Our target is the probable molybdenum cofactor guanylyltransferase from Virgibacillus, and the chain shown may be only one domain of it.

Target sequence: MDTCGVILSGGKSRRMGTNKSLLKIGNQTVINRIFFELMKVTNCLSIVTHQPQLYNDLPARFVTDRYQESGPLAGIEAALYYNKADVFIITACDMPFIQYPILQYMIDNLEDYDGVVPVYQTYMHPLAAVYKKSVLEEVQKQLDKGERKVTGFFEEMNIRFIHDFHGFPRDQVERHFFNMNTPEQYEHAKTMRLV

The binder is a nanobody, and residues in both chains are numbered sequentially. Starting binder sequence: EVQLVESGGGLVQPGGSLRLSCAASGYTFSSSYHGWYRQAPGKGREFVAAISSSGNTDYADSVKGRFTISRDNSKNTVYLQMNSLRAEDTAVYYCAAYIYSDSGDPYWGQGTQVTVSS

Predicted structure:
């Protein structure tokens, strides 16, 4: 089963006023940190971006949205459309400290489902999740109807929601699910980063 | 064309050391990322170590403190220094090169066997 690691680079955050993917934590940008972590769990690496020139130091396949102004769901569509893999690990730059053992855990729980989406502290994380290529047609159908919600295809697909992370160290789980969407969270991330 | 040739594998006793080399050609070595992966019989391929174009490194937990990845841009070569070897380190070790490409896949070497046995 071929797996592709995908980074949705995103654009400028309204609350951050800048491109989160290029913020540095220690000596590495957010996107480089995610890239390195994905190397631990997958061989195929792809970045969804409208501005590949920003990432010329990253040796990934760059793809861009085919559905204009359609949000992260369009990013998922592009990743699945252009890359030849069976399974896709979707990540985004608002979660700079994803952890490969947790990504592998989600892959191992994929089984016959179409996707695995983690739920942590009551929040669903569909942009830190695993999907089979089989979701592509339904994603395209939702986008054709003008749907922009990332979860818009879930009702038509067999999605497994995972709530239990007790098999991992508490601090590892907290790092994995840390969201960085504000300058205060970025300052916090700089004290968490560690290595 | 991209070529990666591993060498330096062999038979070694527990607690011993080996240095693997990966000689690269056919691409701009200084701008690429590299990794070492290994595959034991009957198991999937697993990550061992990675090094960025700027020299940042990362390691699997199972090898931290024992293995060191490095690169020599003047020789187009990636190394894996393996110390304090254990029986569970027995595997075929593969060098991977992450290069800008249309496929997103890395390029692989043919692998070199490392056997840790008394």
């Amino acid at each position: 089963m071929d797996t592709c690691g995908v980074i949705l680079s995103g654009g400028k955050s309204r609350r951050m006023g800048t491109n989160k993917s290029l913020l540095k934590i220690g000596n590495q940008t957010v996107i480089n940190r995610i890239f390195f972590e994905l190397m631990k769990v997958t061989n195929c690496l792809s970045i969804v971006t409208h501005q590949p020139q920003l990432y010329n130091d990253l040796p990934a396949r760059f793809v861009t949205d085919r559905y204009q102004e359609s949000g992260p769901l369009a990013g998922i569509e592009a990743a699945l459309y252009y890359n030849k893999a069976d399974v896709f690990i979707i990540t985004a730059c608002d979660m700079p400290f994803i952890q490969y053992p947790i990504l592998q855990y989600m892959i191992d729980n994929l089984e016959d489902y179409d996707g695995v989406v983690p739920v942590y502290q009551t929040y669903m994380h569909p942009l830190a999740a695993v999907y089979k290529k089989s979701v592509l047609e339904e994603v395209q159908k939702q986008l054709d109807k003008g749907e922009r919600k990332v979860t818009g295809f879930f009702e038509e697909m067999n999605i497994r929601f995972i709530h239990d992370f007790h098999g991992f160290p508490r601090d590892q789980v907290e790092r994995h699910f840390f969201n960085m969407n504000t300058p205060e969270q970025y300052e916090h991330a700089k004290t968490m980063r560690l290595v | 064309e991209v070529q990666l040739v591993e060498s330096g594998g062999g038979l070694v006793q527990p607690g011993g050391s080996l240095r693997l080399s990966c000689a690269a050609s056919g691409y701009t070595f200084s701008s690429s990322y590299h990794g070492w992966y290994r595959q034991a019989p009957g198991k999937g391929r697993e990550f061992v170590a990675a090094i960025s174009s700027s020299g940042n490194t990362d390691y699997a937990d199972s090898v931290k403190g024992r293995f060191t990845i490095s690169r020599d841009n003047s020789k187009n070569t990636v190394y894996l220094q393996m110390n304090s070897l254990r029986a569970e380190d027995t595997a075929v070790y593969y060098c991977a090169a992450y290069i800008y490409s249309d496929s997103g896949d890395p390029y692989w070497g043919q692998g070199t066997q490392v056997t840790v046995s008394s």

Every structure here is computed, and so is every change in binding, which reflects how a structure prediction model rates each variant's interface; nothing has been measured.

The first candidate makes one edit, D58Q, in CDR2 of the binder. Predicted affinity is much lower, so the starting design remains the incumbent. In that design, the binder's D58 forms a salt bridge with the target's K40, although the target's E37, also negative, sits close by. With glutamine, the model can't settle on a placement at the interface. Glutamine is about as polar but carries no charge, so it can't replace the salt bridge, and that probably contributes to the loss.

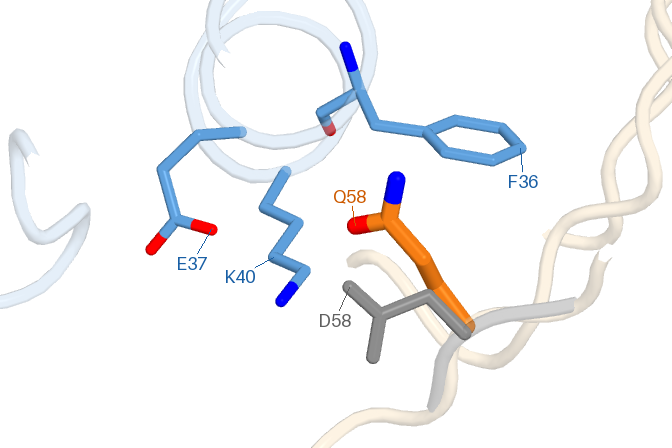
Close-up of D58Q laid onto the earlier design's pose, with the old side chain in gray, the new one in orange and the target's F36, E37 and K40 in blue. Each close-up shows one of several predicted models, with close polar atoms joined by dashes; only those that persist from model to model count as bonds in the text.

The next candidate combines Y33K in CDR1 with D102E in CDR3. The predicted effect is strongly negative, and the incumbent stays. Before the change, the binder's Y33 hydrogen-bonds to the target's N32 and lies against F35, F36, L58 and P59, while the backbone of D102 hydrogen-bonds to the target's R61. Neither new residue is placed with confidence. A charged lysine is likely a poor match for that largely greasy patch, whereas glutamate at least keeps aspartate's charge. Still, the two edits arrive together, so the blame can't be divided.

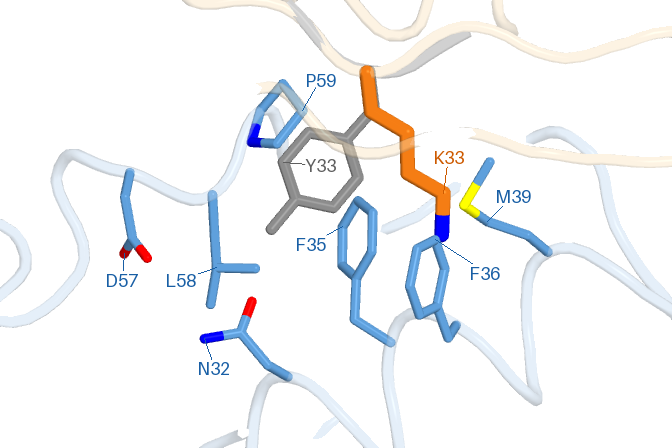
Close-up of Y33K laid onto the earlier design's pose, with the target's N32, F35, F36, M39, D57, L58 and P59.

Now a single edit in CDR3, Y98W. It is predicted to be strongly beneficial, and it becomes the incumbent. The tyrosine rests on the target's M39, L45 and P59. The tryptophan keeps M39 and L45, gives up P59, and reaches N43 and C44. Elsewhere, the binder's W108 loses its contact with N43. The likely reason for the gain is size: tryptophan offers a broader aromatic surface to this mostly nonpolar patch.

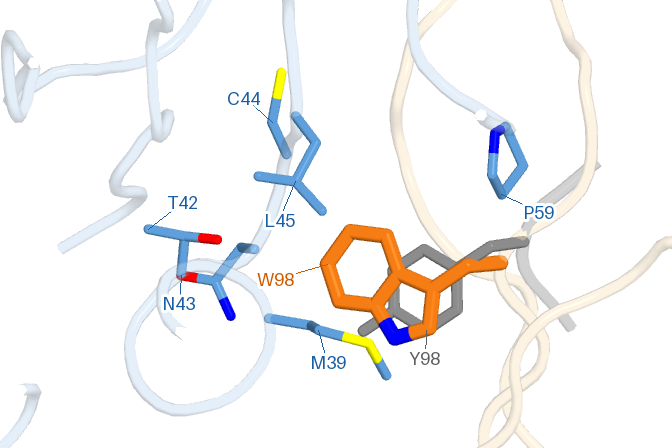
Close-up of Y98W, with the target's M39, T42, N43, C44, L45 and P59.

On top of W98, the next candidate pairs N56I in CDR2 with Y100F in CDR3. Predicted affinity is higher, and both edits are carried forward. The binder's N56 had a hydrogen bond to the target's N27 and a contact with Q28; I56 gives up the hydrogen bond but touches both residues. The binder's Y100 had leaned on the target's F62, and F100 instead meets the target's N56, L58 and P59. W98 loses its contact with N43. Both edits make the binder's surface less polar, which may help, but nothing here says which one matters.

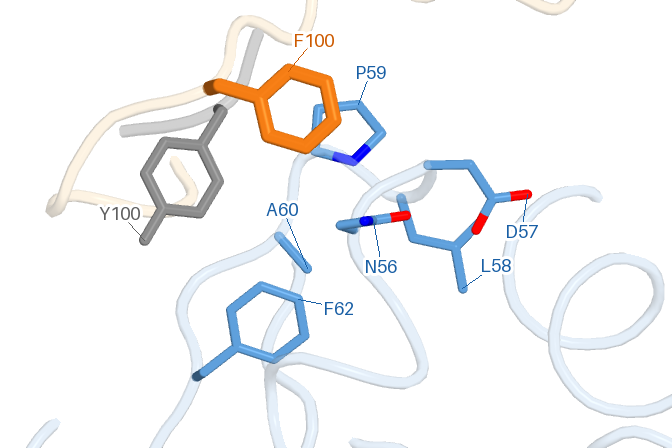
Close-up of Y100F, with the target's N56, D57, L58, P59, A60 and F62.

The following candidate joins Y33W in CDR1 to D58G in CDR2. Predicted affinity is lower, and the incumbent holds. At position 33, tryptophan keeps the company of the target's F35, F36, M39 and P59, adds L58, and swaps the hydrogen bond to N32 for one to the backbone of D57. At position 58, glycine only grazes F36, and the salt bridge with K40 is gone. W98 also loses L45, though it gains a hydrogen bond to the backbone of N43. Glycine has no side chain to offer K40, a plausible cost, but the pair doesn't isolate it.

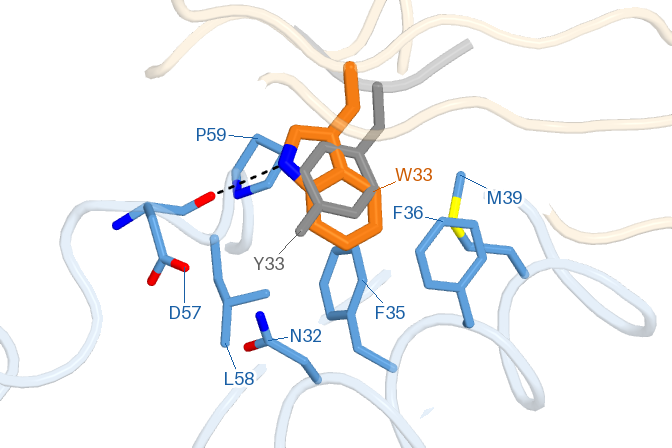
Close-up of Y33W, with the target's N32, F35, F36, M39, D57, L58 and P59.

Next comes G104T, alone, in CDR3. It is predicted to be strongly deleterious, and the incumbent is unchanged. G104 contributes through its backbone, which hydrogen-bonds with the backbone of the target's L45. Threonine touches C44 and R61 instead, and that backbone pairing disappears, as does the one from the binder's D102 to R61. The inference is that a side chain of any bulk is hard to accommodate here.

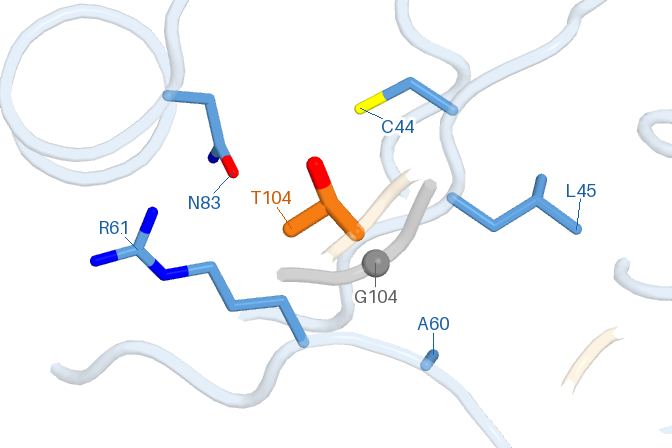
Close-up of G104T, with the target's C44, L45, A60, R61 and N83.

Two neighbouring CDR2 edits follow, I56L and T57S. Together they are predicted to be neutral, so the incumbent stays. L56 rests on the target's N27 and Q28 just as I56 does. T57 had only grazed F36, and S57 makes no lasting contact. Leucine and isoleucine are similar in size and equally greasy, which fits the lack of change.

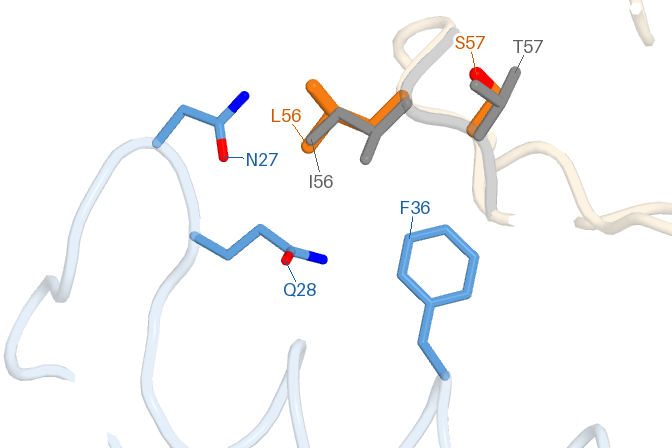
Close-up of I56L and T57S, with the target's N27, Q28 and F36.

The next candidate has I56N in CDR2 and I99P in CDR3. The predicted effect is strongly negative, and neither edit is kept. N56 leaves the target's N27 and Q28 for F36, while P99 loses even the light touch I99 had on P59. Farther along, W98 loses L45 and D102 loses its backbone hydrogen bond to R61, despite new contacts from A50, D61 and W108. Proline stiffens a backbone, so it may disturb CDR3, but the edits aren't separated.

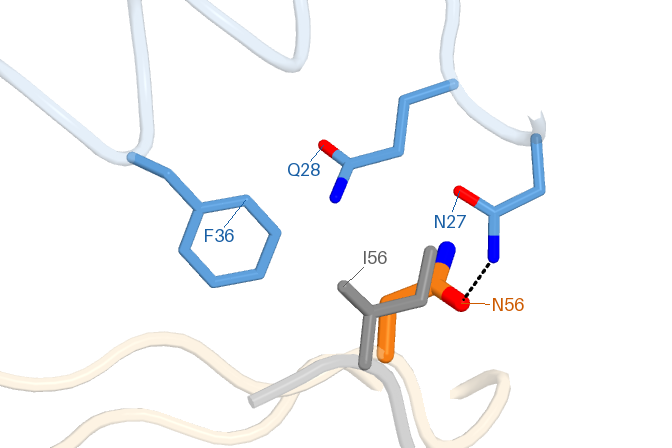
Close-up of I56N, with the target's N27, Q28 and F36.

Then S52F in CDR2 is combined with G104T in CDR3. Predicted affinity is much lower, and the incumbent stands. S52 had rested on the target's F36, and G104 had its backbone pairing with L45; in the variant, neither new side chain is confidently placed. Since G104T is already strongly deleterious by itself in the predictions, this result says little about phenylalanine at 52.

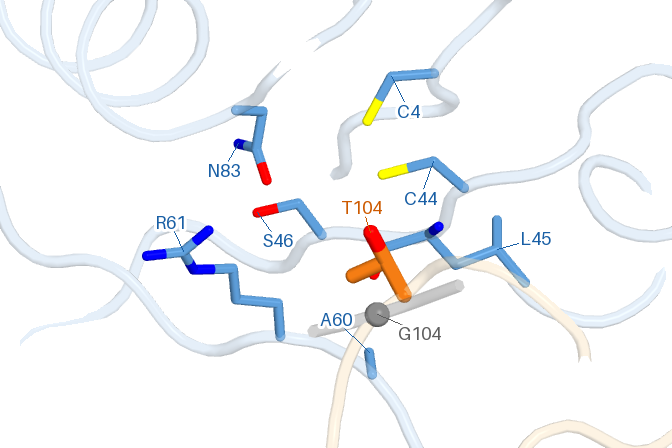
Close-up of G104T laid onto the earlier design's pose, with the target's C4, C44, L45, S46, A60, R61 and N83.

Another CDR3 pair comes next, D102Q with G104Y. It is predicted to be strongly deleterious, and the incumbent remains. Q102 just brushes the target's R61, without the backbone hydrogen bond D102 had made. Y104 lies on A60 and R61, but the backbone pairing with L45 is lost. Tyrosine's bulk in place of glycine is a likely problem; how much glutamine adds can't be told.

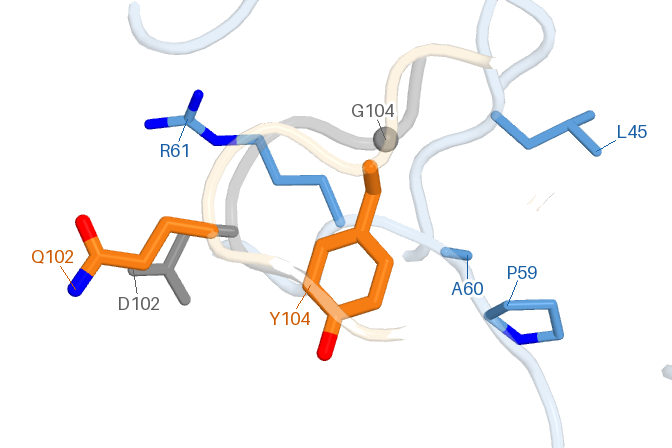
Close-up of G104Y and D102Q, with the target's L45, P59, A60 and R61.

Still in CDR3, the next edit is P106A, on its own. Predicted affinity is higher, and alanine joins the incumbent. P106 had only skimmed the target's N43, whereas A106 forms a backbone-to-backbone hydrogen bond with it. Framework residues Y37 and F47 also pick up contacts, with the target's K40 and Y100 respectively. Proline's backbone is less able to hydrogen-bond than alanine's, which probably explains the new pairing.

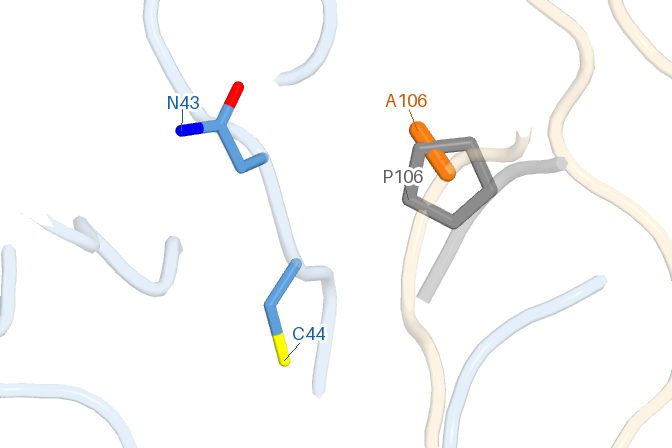
Close-up of P106A, with the target's N43 and C44.

Next, F100S changes CDR3 alone. It is predicted to be neutral, and the incumbent keeps its phenylalanine. F100 lies against the target's N56, D57, L58 and P59, and serine only grazes L58 and P59. W98 gains a contact with P59, which may compensate in part, but the contacts don't really account for so little change.

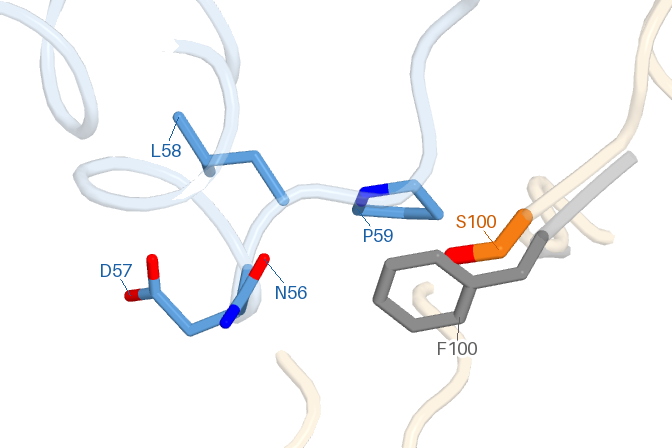
Close-up of F100S, with the target's N56, D57, L58 and P59.

T57S now appears by itself in CDR2. The predicted effect is neutral, and the incumbent is unchanged. Threonine and serine both make the same faint contact with the target's F36. They are small, polar and much alike, so little is expected to hinge on the choice.

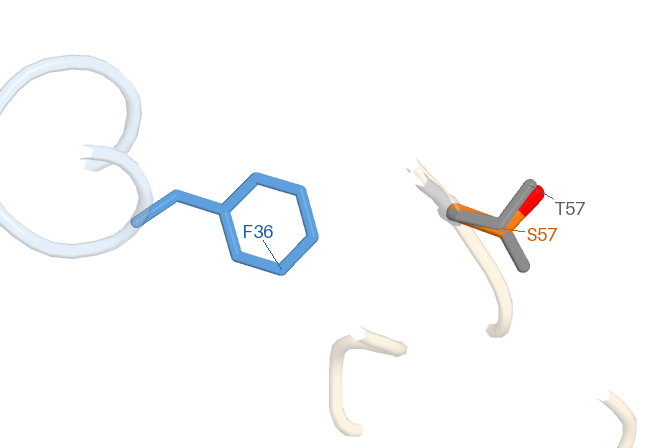
Close-up of T57S, with the target's F36.

The next candidate brings D58S in CDR2 together with F100N in CDR3. Predicted affinity is about the same, and the incumbent stays. S58 still touches the target's F36 and replaces the salt bridge to K40 with a hydrogen bond, which may soften the loss of charge. N100 only brushes N56, L58 and P59, while W98 gains P59. As a pair they are neutral; their separate effects remain unknown.

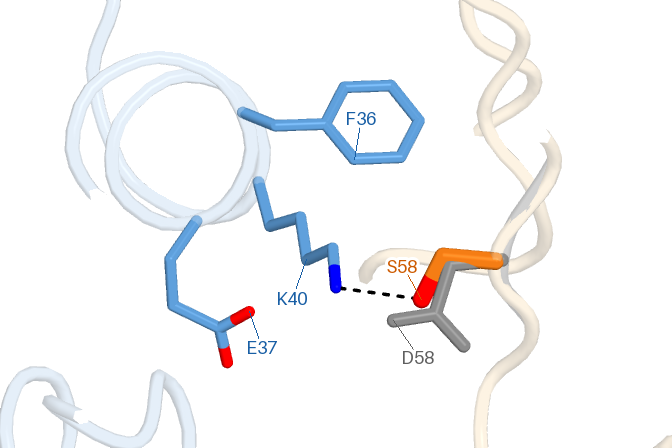
Close-up of D58S, with the target's F36, E37 and K40.

Finally for CDR3 position 98, the candidate is W98I. It is predicted to be strongly deleterious, and tryptophan stays. Isoleucine still meets the target's M39 and L45, and even adds P59, while A106 gains a contact with N43. The list of contacts therefore doesn't explain the drop. The likeliest reason is the loss of a large aromatic surface.

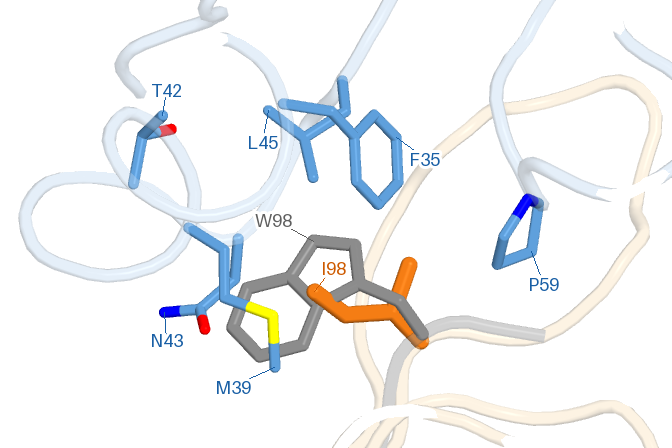
Close-up of W98I, with the target's F35, M39, T42, N43, L45 and P59.

So the best design overall carries Y98W, N56I, Y100F and P106A, and its predicted affinity is much higher than the starting design's.

Final binder sequence: EVQLVESGGGLVQPGGSLRLSCAASGYTFSSSYHGWYRQAPGKGREFVAAISSSGITDYADSVKGRFTISRDNSKNTVYLQMNSLRAEDTAVYYCAAWIFSDSGDAYWGQGTQVTVSS

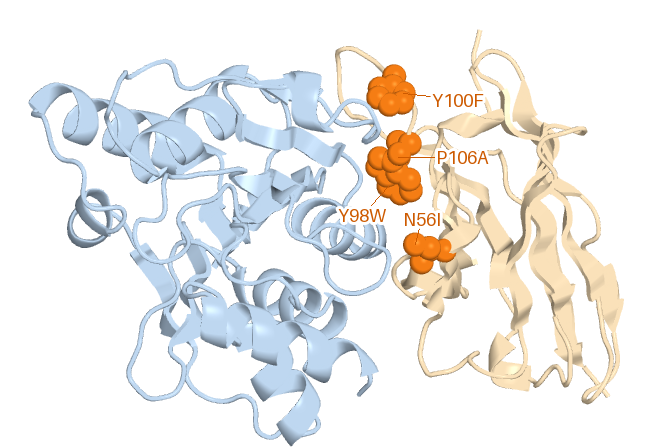
The whole final complex, with the target in pale blue, the binder in pale orange and the side chains that differ from the start as orange spheres.

What does this target want from a binder? The predictions favor a large aromatic at 98, tryptophan above tyrosine, against the target's M39 and L45; isoleucine there is best avoided. They favor glycine at 104, where the backbone pairs with L45: threonine fails alone, and every pair that fills this position fails too. At 106 they prefer alanine to proline, with its backbone pairing to N43.

Position 58 faces K40. Aspartate suits it, and serine is tolerated alongside F100N, but glutamine is costly, so polarity alone isn't enough. At 56, isoleucine and leucine look interchangeable; asparagine looks less promising, though it was only ever changed or restored alongside another edit. Tyrosine at 33 and aspartate at 102 are sensible to keep, since every candidate altering them does worse, but always with a second edit in play. Positions 57 and 100 look forgiving: serine is neutral at either. Effort is better spent on 98, 104 and 106, where single edits give the clearest predicted signals.